Substitutions in a minibinder against ZapA

Our target is ZapA from Alphaproteobacteria, a cell division protein whose family associates with the FtsZ ring. The site is one face of a long helix toward the end of the target chain, and the binder is a 67-residue miniprotein that lays two helices along it.

Here is the target sequence, which may be one domain of the protein: MPEVDIIINNREHKIACSEGEENRVKELANLLNEEVSNIANTIGQIGDVKLMVLAAITILDKNQDILDEAVKNIDDSTKKLEKIFNIIDKQ

And here is the starting binder: MSKVEQIEVLLAEAKRIFATLKELRRRLIEEGKMSKNTPGLVKASIATFKAAAEVHDEIMRKLRMLQ

Structure prediction before any mutation:
């Protein structure tokens, strides 16, 4: 399996990945490092493991918020279409 | 095409969009739990509820013209 070098909180890590996924893994690692850096700037250098755990939880929480918003918007759209169906059925 | 026929065409499109919205809702809940392809599903959902809004507005506009 190919390996990629990534940098999180100024430390190099070697991560195995599927062939052809090297650039995707590097892109995701950059996004993770941005979140780690944001947390470290806010609360300090409390240790790589703690920073990575907090970054992972924050990213998962943000993804859940985006997913919840998408579901809410879908539910609003289906309600609007249901109202139209009801209007046309009465006519 | 008459206005009634135009509304029937738009209604058929609205029904297809409604079915797509329900399937996207199911996939967002099921695949989102596993974090599988969540950005792609969100993009598809945004495009679909925007299409629903456009069809809704056009149907309402034509219905007002009949009254």

None of these binders has been made or tested; both the structures and the effects on binding are predictions.

At the start, the binder's first helix runs along the target from L67 to I88, and its second from I66 to I84. We compare each mutant with the parent sequence, meaning the best design so far, and carry a substitution forward only when the mutant does better.

We begin with K15E, in the binder's first helix, where the lysine rests against the target's F85. For this variant, the predicted affinity declines sharply. No reliable bound structure emerges, so we can only infer a reason: glutamate offers the ring less hydrocarbon than lysine does, and it brings a negative charge toward a stretch of target that includes E82.

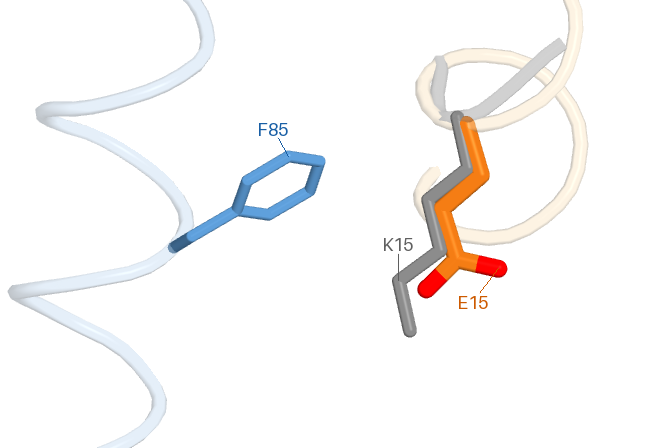
K15E beside the target's F85, with the old side chain in gray, the new one in orange and the target in blue. Dashes in these pictures mark polar contacts in a single prediction; the discussion ignores those that don't recur across predictions.

Next is T38S, in the second helix, where the threonine only grazes the target's L67. Predicted binding strength seems lower than for the parent sequence, and the mutant cannot be placed on the target with confidence. Serine is threonine less a methyl group, so even that small piece of nonpolar surface may be useful here.

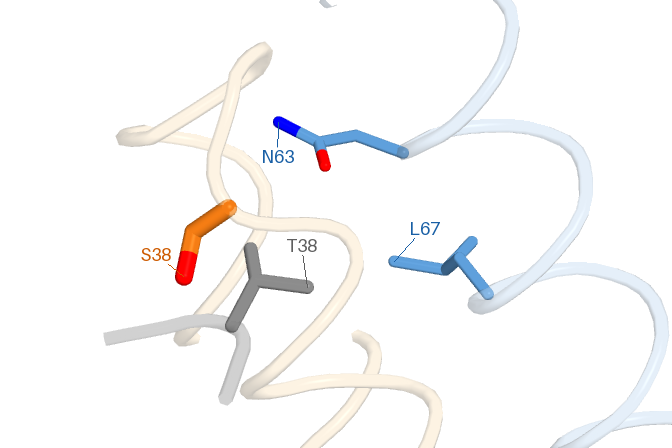
T38S, laid onto the earlier design's pose, with the target's N63 and L67.

Now take K15W, which replaces the same lysine beside the target's F85. With tryptophan in place, the binder is predicted to underperform the parent sequence. Again we have no dependable structure to inspect. An aromatic neighbor evidently does not guarantee a home for another ring, and perhaps lysine's slim, flexible chain and positive charge suit this spot better than either replacement.

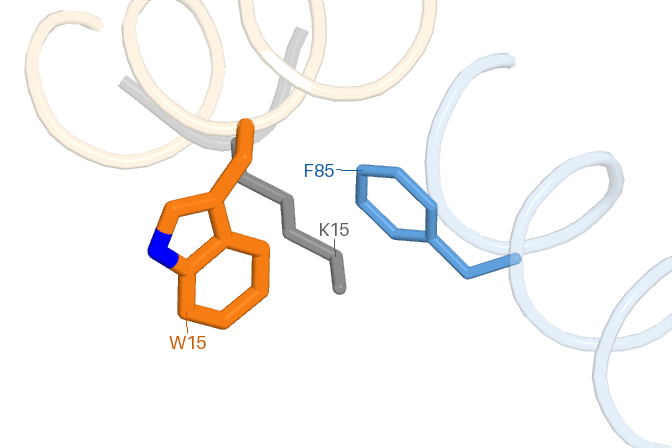
K15W with the target's F85.

V42R changes a valine in the second helix that sits against the target's I66. All told, this variant is expected to bind much more weakly, and its position on the target is uncertain. A long, charged side chain is probably hard to accommodate where a compact hydrophobic one meets an isoleucine.

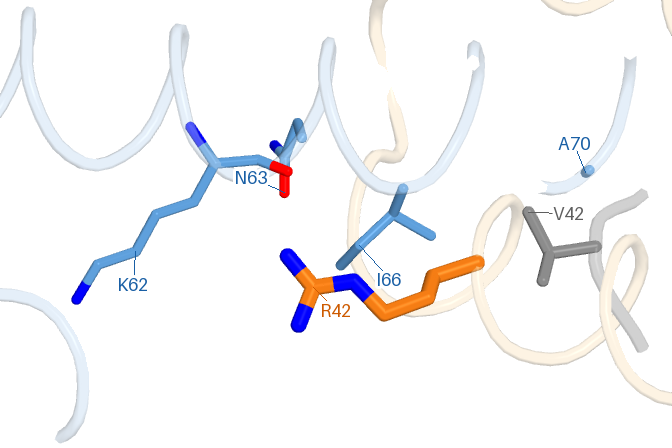
V42R, superimposed on the earlier design's pose, with the target's K62, N63, I66 and A70.

One turn along, S45Q replaces a serine that touches the target's I74. The computed affinity declines steeply, and no clear binding arrangement appears. The binder's L21 and R25 also meet that isoleucine, so there may be too little room for glutamine. The parent sequence is still the starting design.

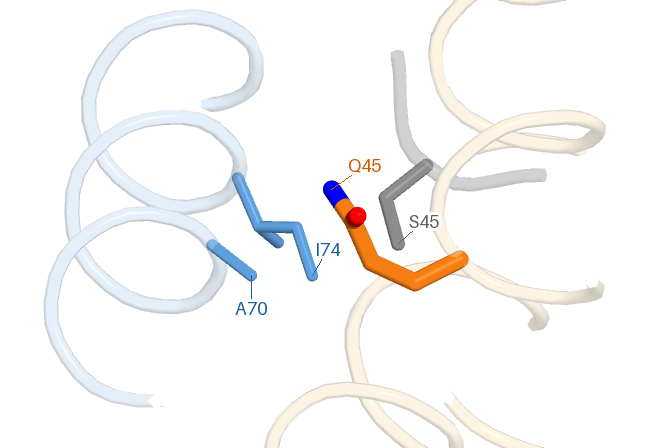
S45Q with the target's A70 and I74.

Another turn brings us to F49N, where the binder's phenylalanine lies against the target's N73. Modelled binding strength seems higher than for the parent sequence. The asparagine gives up that contact and forms a hydrogen bond to the target's S77. This patch of the target is polar, and a smaller, polar side chain plausibly suits it better than a large hydrophobic ring. We carry F49N forward.

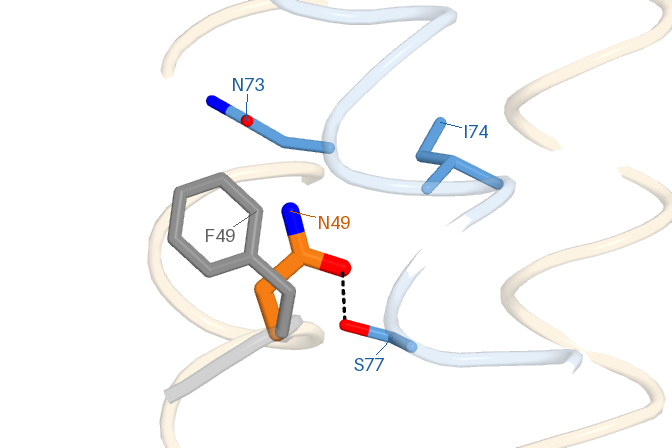
F49N with the target's N73, I74 and S77.

Back in the first helix, A14W replaces an alanine that touches the target's F85. With A14W in place, the binder is predicted to fall short of the parent sequence. The tryptophan meets the target's L81 and F85 and hydrogen bonds to the backbone of L81, while the binder's M60 picks up the target's I87. But the binder's L11, K15 and F18 all lose contact with F85. It looks as though one bulky residue makes its own contacts at its neighbors' expense.

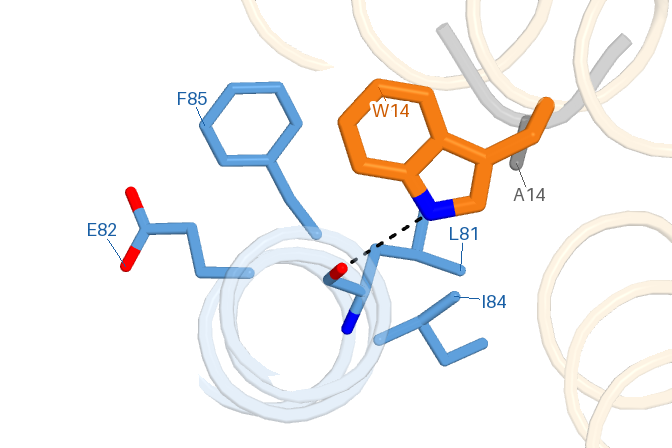
A14W with the target's L81, E82, I84 and F85.

With T38F we return to the binder's threonine, which in the present parent sequence rests on the target's L67. All told, this variant is predicted to bind more strongly. The ring spans the target's N63, I66 and L67. Nearby, the binder's I29 gains the target's V71 as the binder's L28 loses it, and the binder's K33 now touches the target's N63 and hydrogen bonds to Q64. The likely benefit is fuller cover of a hydrophobic patch, which also fits the loss we saw with serine. T38F joins F49N in the parent sequence.

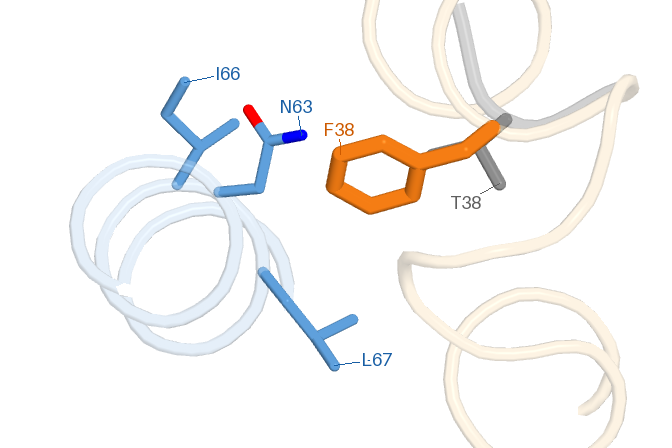
T38F with the target's N63, I66 and L67.

V42M revisits the valine on the target's I66. For this variant, the predicted affinity declines. Methionine keeps that contact and reaches the target's A70, and the binder's I17 gains the target's L81. However, the binder's I29 and F38 lose the target's V71 and N63, respectively. Taken with arginine, this suggests that a long side chain at position 42 disturbs the surrounding fit, even when it is uncharged.

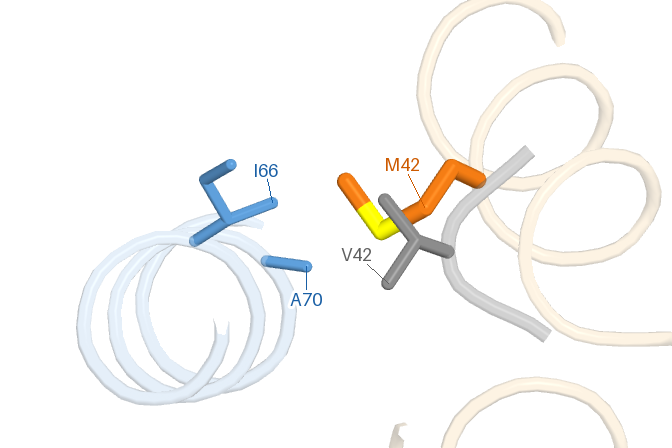
V42M with the target's I66 and A70.

Now consider N49H, at the asparagine that hydrogen bonds to the target's S77. Computed binding strength seems about level with the parent sequence. Histidine keeps that bond, leans on the target's N73 and hydrogen bonds to its backbone. Elsewhere, the binder's I17 gains the target's L81, but its L21 leaves the target's T78, and its R25 and I29 leave the target's V71. The gains and losses may simply offset each other, and we keep asparagine.

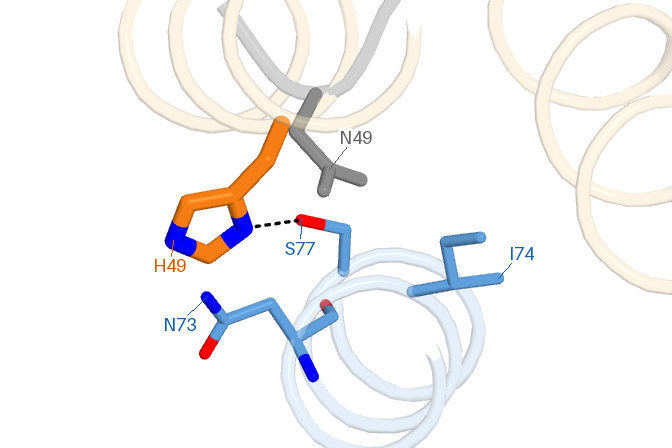
N49H with the target's N73, I74 and S77.

I29N, near the end of the first helix, replaces an isoleucine lying against the target's V71. With I29N in place, the binder roughly matches the parent sequence in predicted affinity. The new asparagine has no lasting contact with the target, while the binder's N49 gains the target's N73 and its L21 loses the target's T78. The isoleucine stays, although its contact appears dispensable.

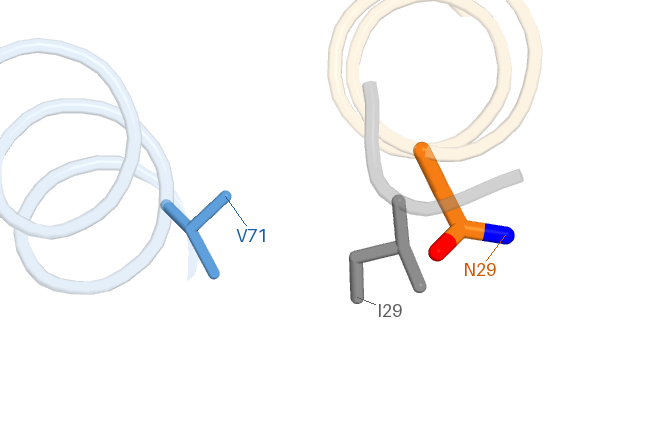
I29N with the target's V71.

F38E/N49Q changes two residues in the second helix: the phenylalanine covering the target's N63, I66 and L67, and the asparagine bonded to the target's S77. All told, this mutant is expected to bind far more weakly, and it yields no trustworthy bound structure. Putting a charge on that hydrophobic patch is a plausible cause. Neither substitution is tried alone, though, so we cannot divide the blame.

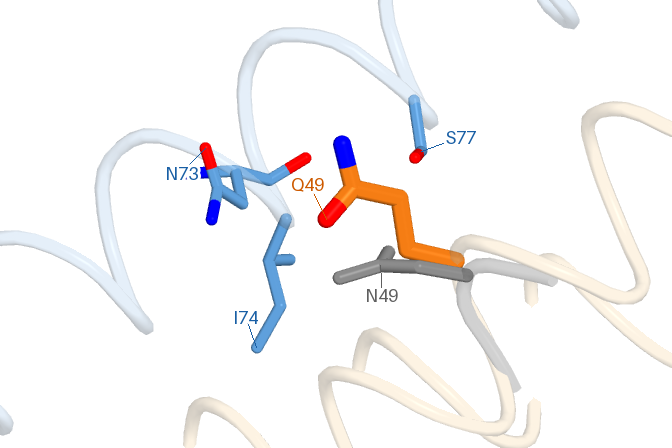
The N49Q substitution, laid onto the earlier design's pose, with the target's N73, I74 and S77.

F18L sits in the middle of the first helix, where the ring touches the target's T78, L81, E82 and F85. Here the modelled affinity holds about steady. Leucine reaches the same residues. The binder's I17 gains the target's L81, its M60 shifts from the target's I84 to I87, and its L21 and I29 lose the target's T78 and V71, respectively. The position seems to accept a sizeable hydrophobic group whether or not it is aromatic. The parent sequence keeps phenylalanine.

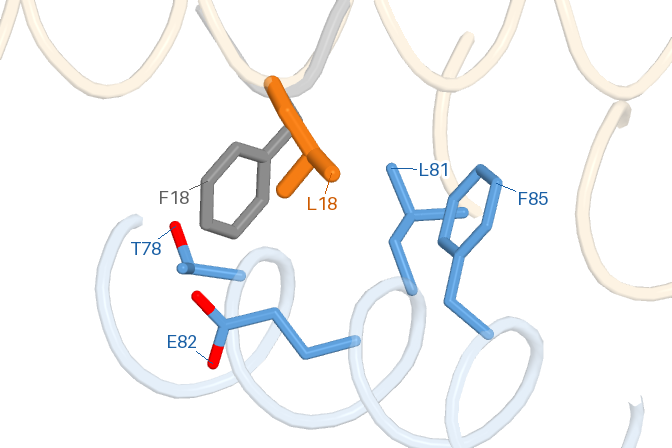
F18L with the target's T78, L81, E82 and F85.

L11V/K33P changes both ends of the interface. The leucine, in the first helix, touches the target's F85 and I88. The lysine, in the loop between the helices, touches the target's N63 and Q64 and hydrogen bonds to the latter. Predicted binding strength seems higher than for the parent sequence. Valine keeps both of the leucine's partners, and proline lies against the target's N63 and L67, without the hydrogen bond. The binder's L63 also gains the target's I88, while its F38 loses the target's N63. Proline may stiffen the loop, and valine may let the second helix come closer, but we cannot credit either separately. Both go forward.

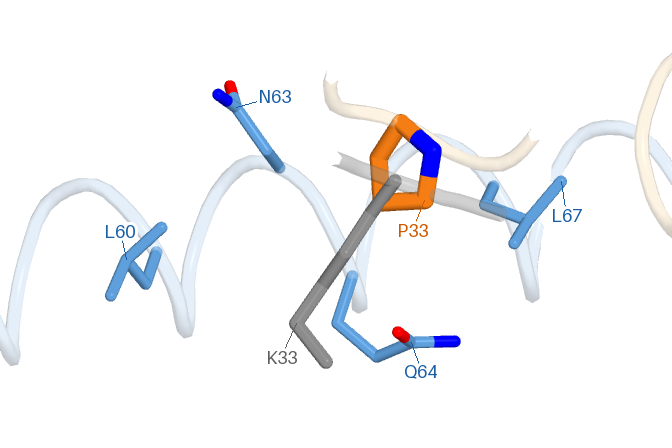
The K33P substitution with the target's L60, N63, Q64 and L67.

N49T again replaces the asparagine bonded to the target's S77. With threonine in place, the binder is predicted to roughly match the parent sequence. Threonine nestles against the target's N73, I74 and S77 with no hydrogen bond evident. So that bond is apparently not essential, and the earlier gain may owe as much to removing phenylalanine as to adding asparagine. The parent sequence is unchanged.

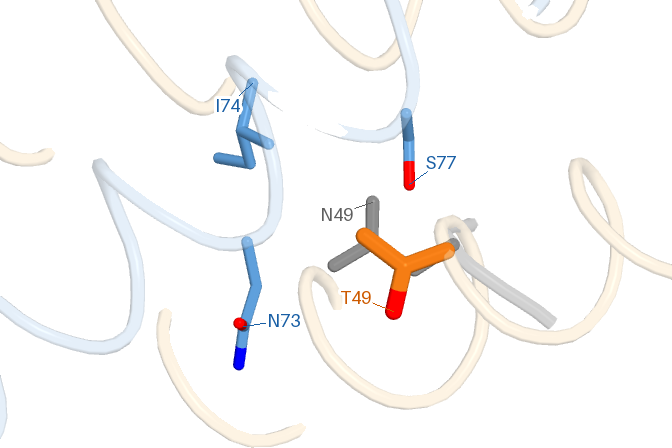
N49T with the target's N73, I74 and S77.

V11Y replaces the valine that meets the target's F85 and I88. All told, this variant is expected to bind much as the parent sequence does. Tyrosine retains both contacts and hydrogen bonds to the target's D89, but the binder's L63 loses the target's I88. A bond at the edge of an interface competes with water, and here it may do no more than repay the lost packing. Valine stays.

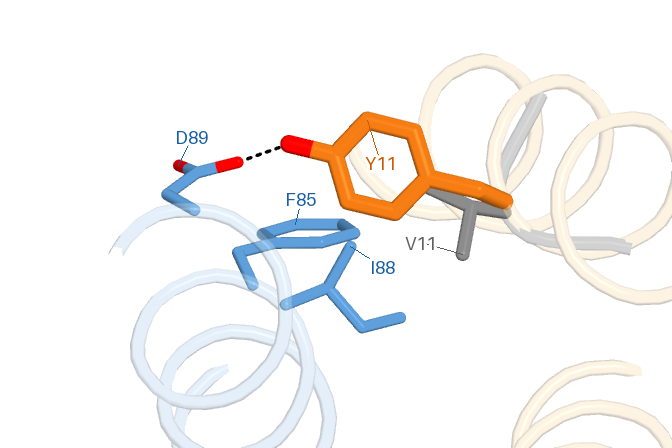
V11Y with the target's F85, I88 and D89.

N49D puts an acid in place of the amide that bonds to the target's S77. For this variant, the predicted affinity is essentially unchanged. Aspartate preserves the hydrogen bond and touches the target's N73, and the binder's L21 gains the target's S77. Even a negative charge seems tolerable on a short side chain here, but with no clear gain we retain asparagine.

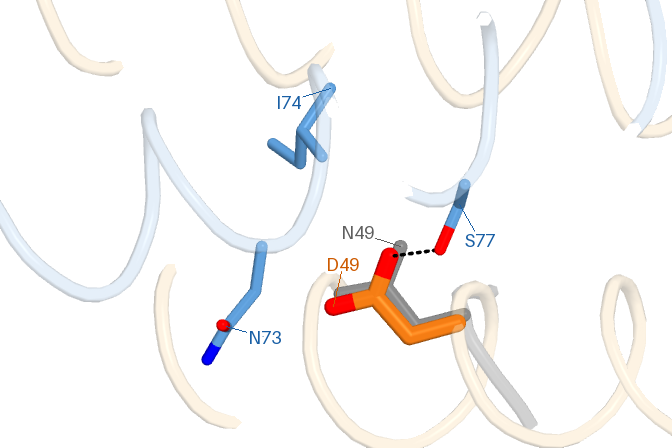
N49D with the target's N73, I74 and S77.

The best design of the series is therefore L11V/K33P/T38F/F49N. It is predicted to bind far better than the start, and its interface is modelled with confidence.

Its sequence is: MSKVEQIEVLVAEAKRIFATLKELRRRLIEEGPMSKNFPGLVKASIATNKAAAEVHDEIMRKLRMLQ

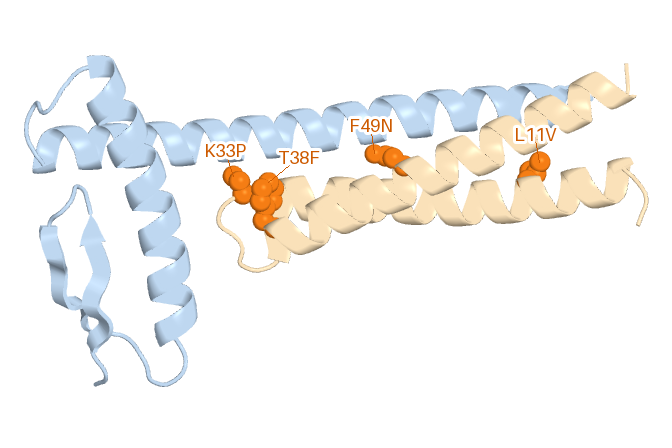
The whole final complex, with the target in pale blue, the binder in pale orange and the side chains that differ from the start as orange spheres.

So what does this target want from a binder? The predictions favor a long, mostly hydrophobic seam. At one end, the binder's V11, A14, K15 and F18 gather around the target's F85, while its A52, H56, I59, M60 and L63 line the target's L81, I84 and I88. In the middle, the binder's L21, R25 and S45 meet the target's I74, and R25 forms a salt bridge to the target's D75. At the other end, the binder's L28, P33, M34, F38 and V42 cover the target's L60, I66 and L67. Several of these positions are never varied, so their roles rest on the modelled contacts alone.

Where we do have comparisons, the predictions favor a large hydrophobic ring at binder position 38 and a polar side chain of modest size at 49, where asparagine, histidine, threonine and aspartate do about equally well. They favor proline at 33 together with valine at 11, although tyrosine serves as well at 11. Position 18 takes phenylalanine or leucine, and position 29 can do without its isoleucine.

They also favor keeping lysine at 15, small residues at 14 and 45, and a compact valine at 42. What they warn against is glutamate or tryptophan at 15, less hydrophobic cover at 38, and added bulk at 14, 42 or 45, since a larger side chain can gain contacts of its own and still spoil the fit of its neighbors.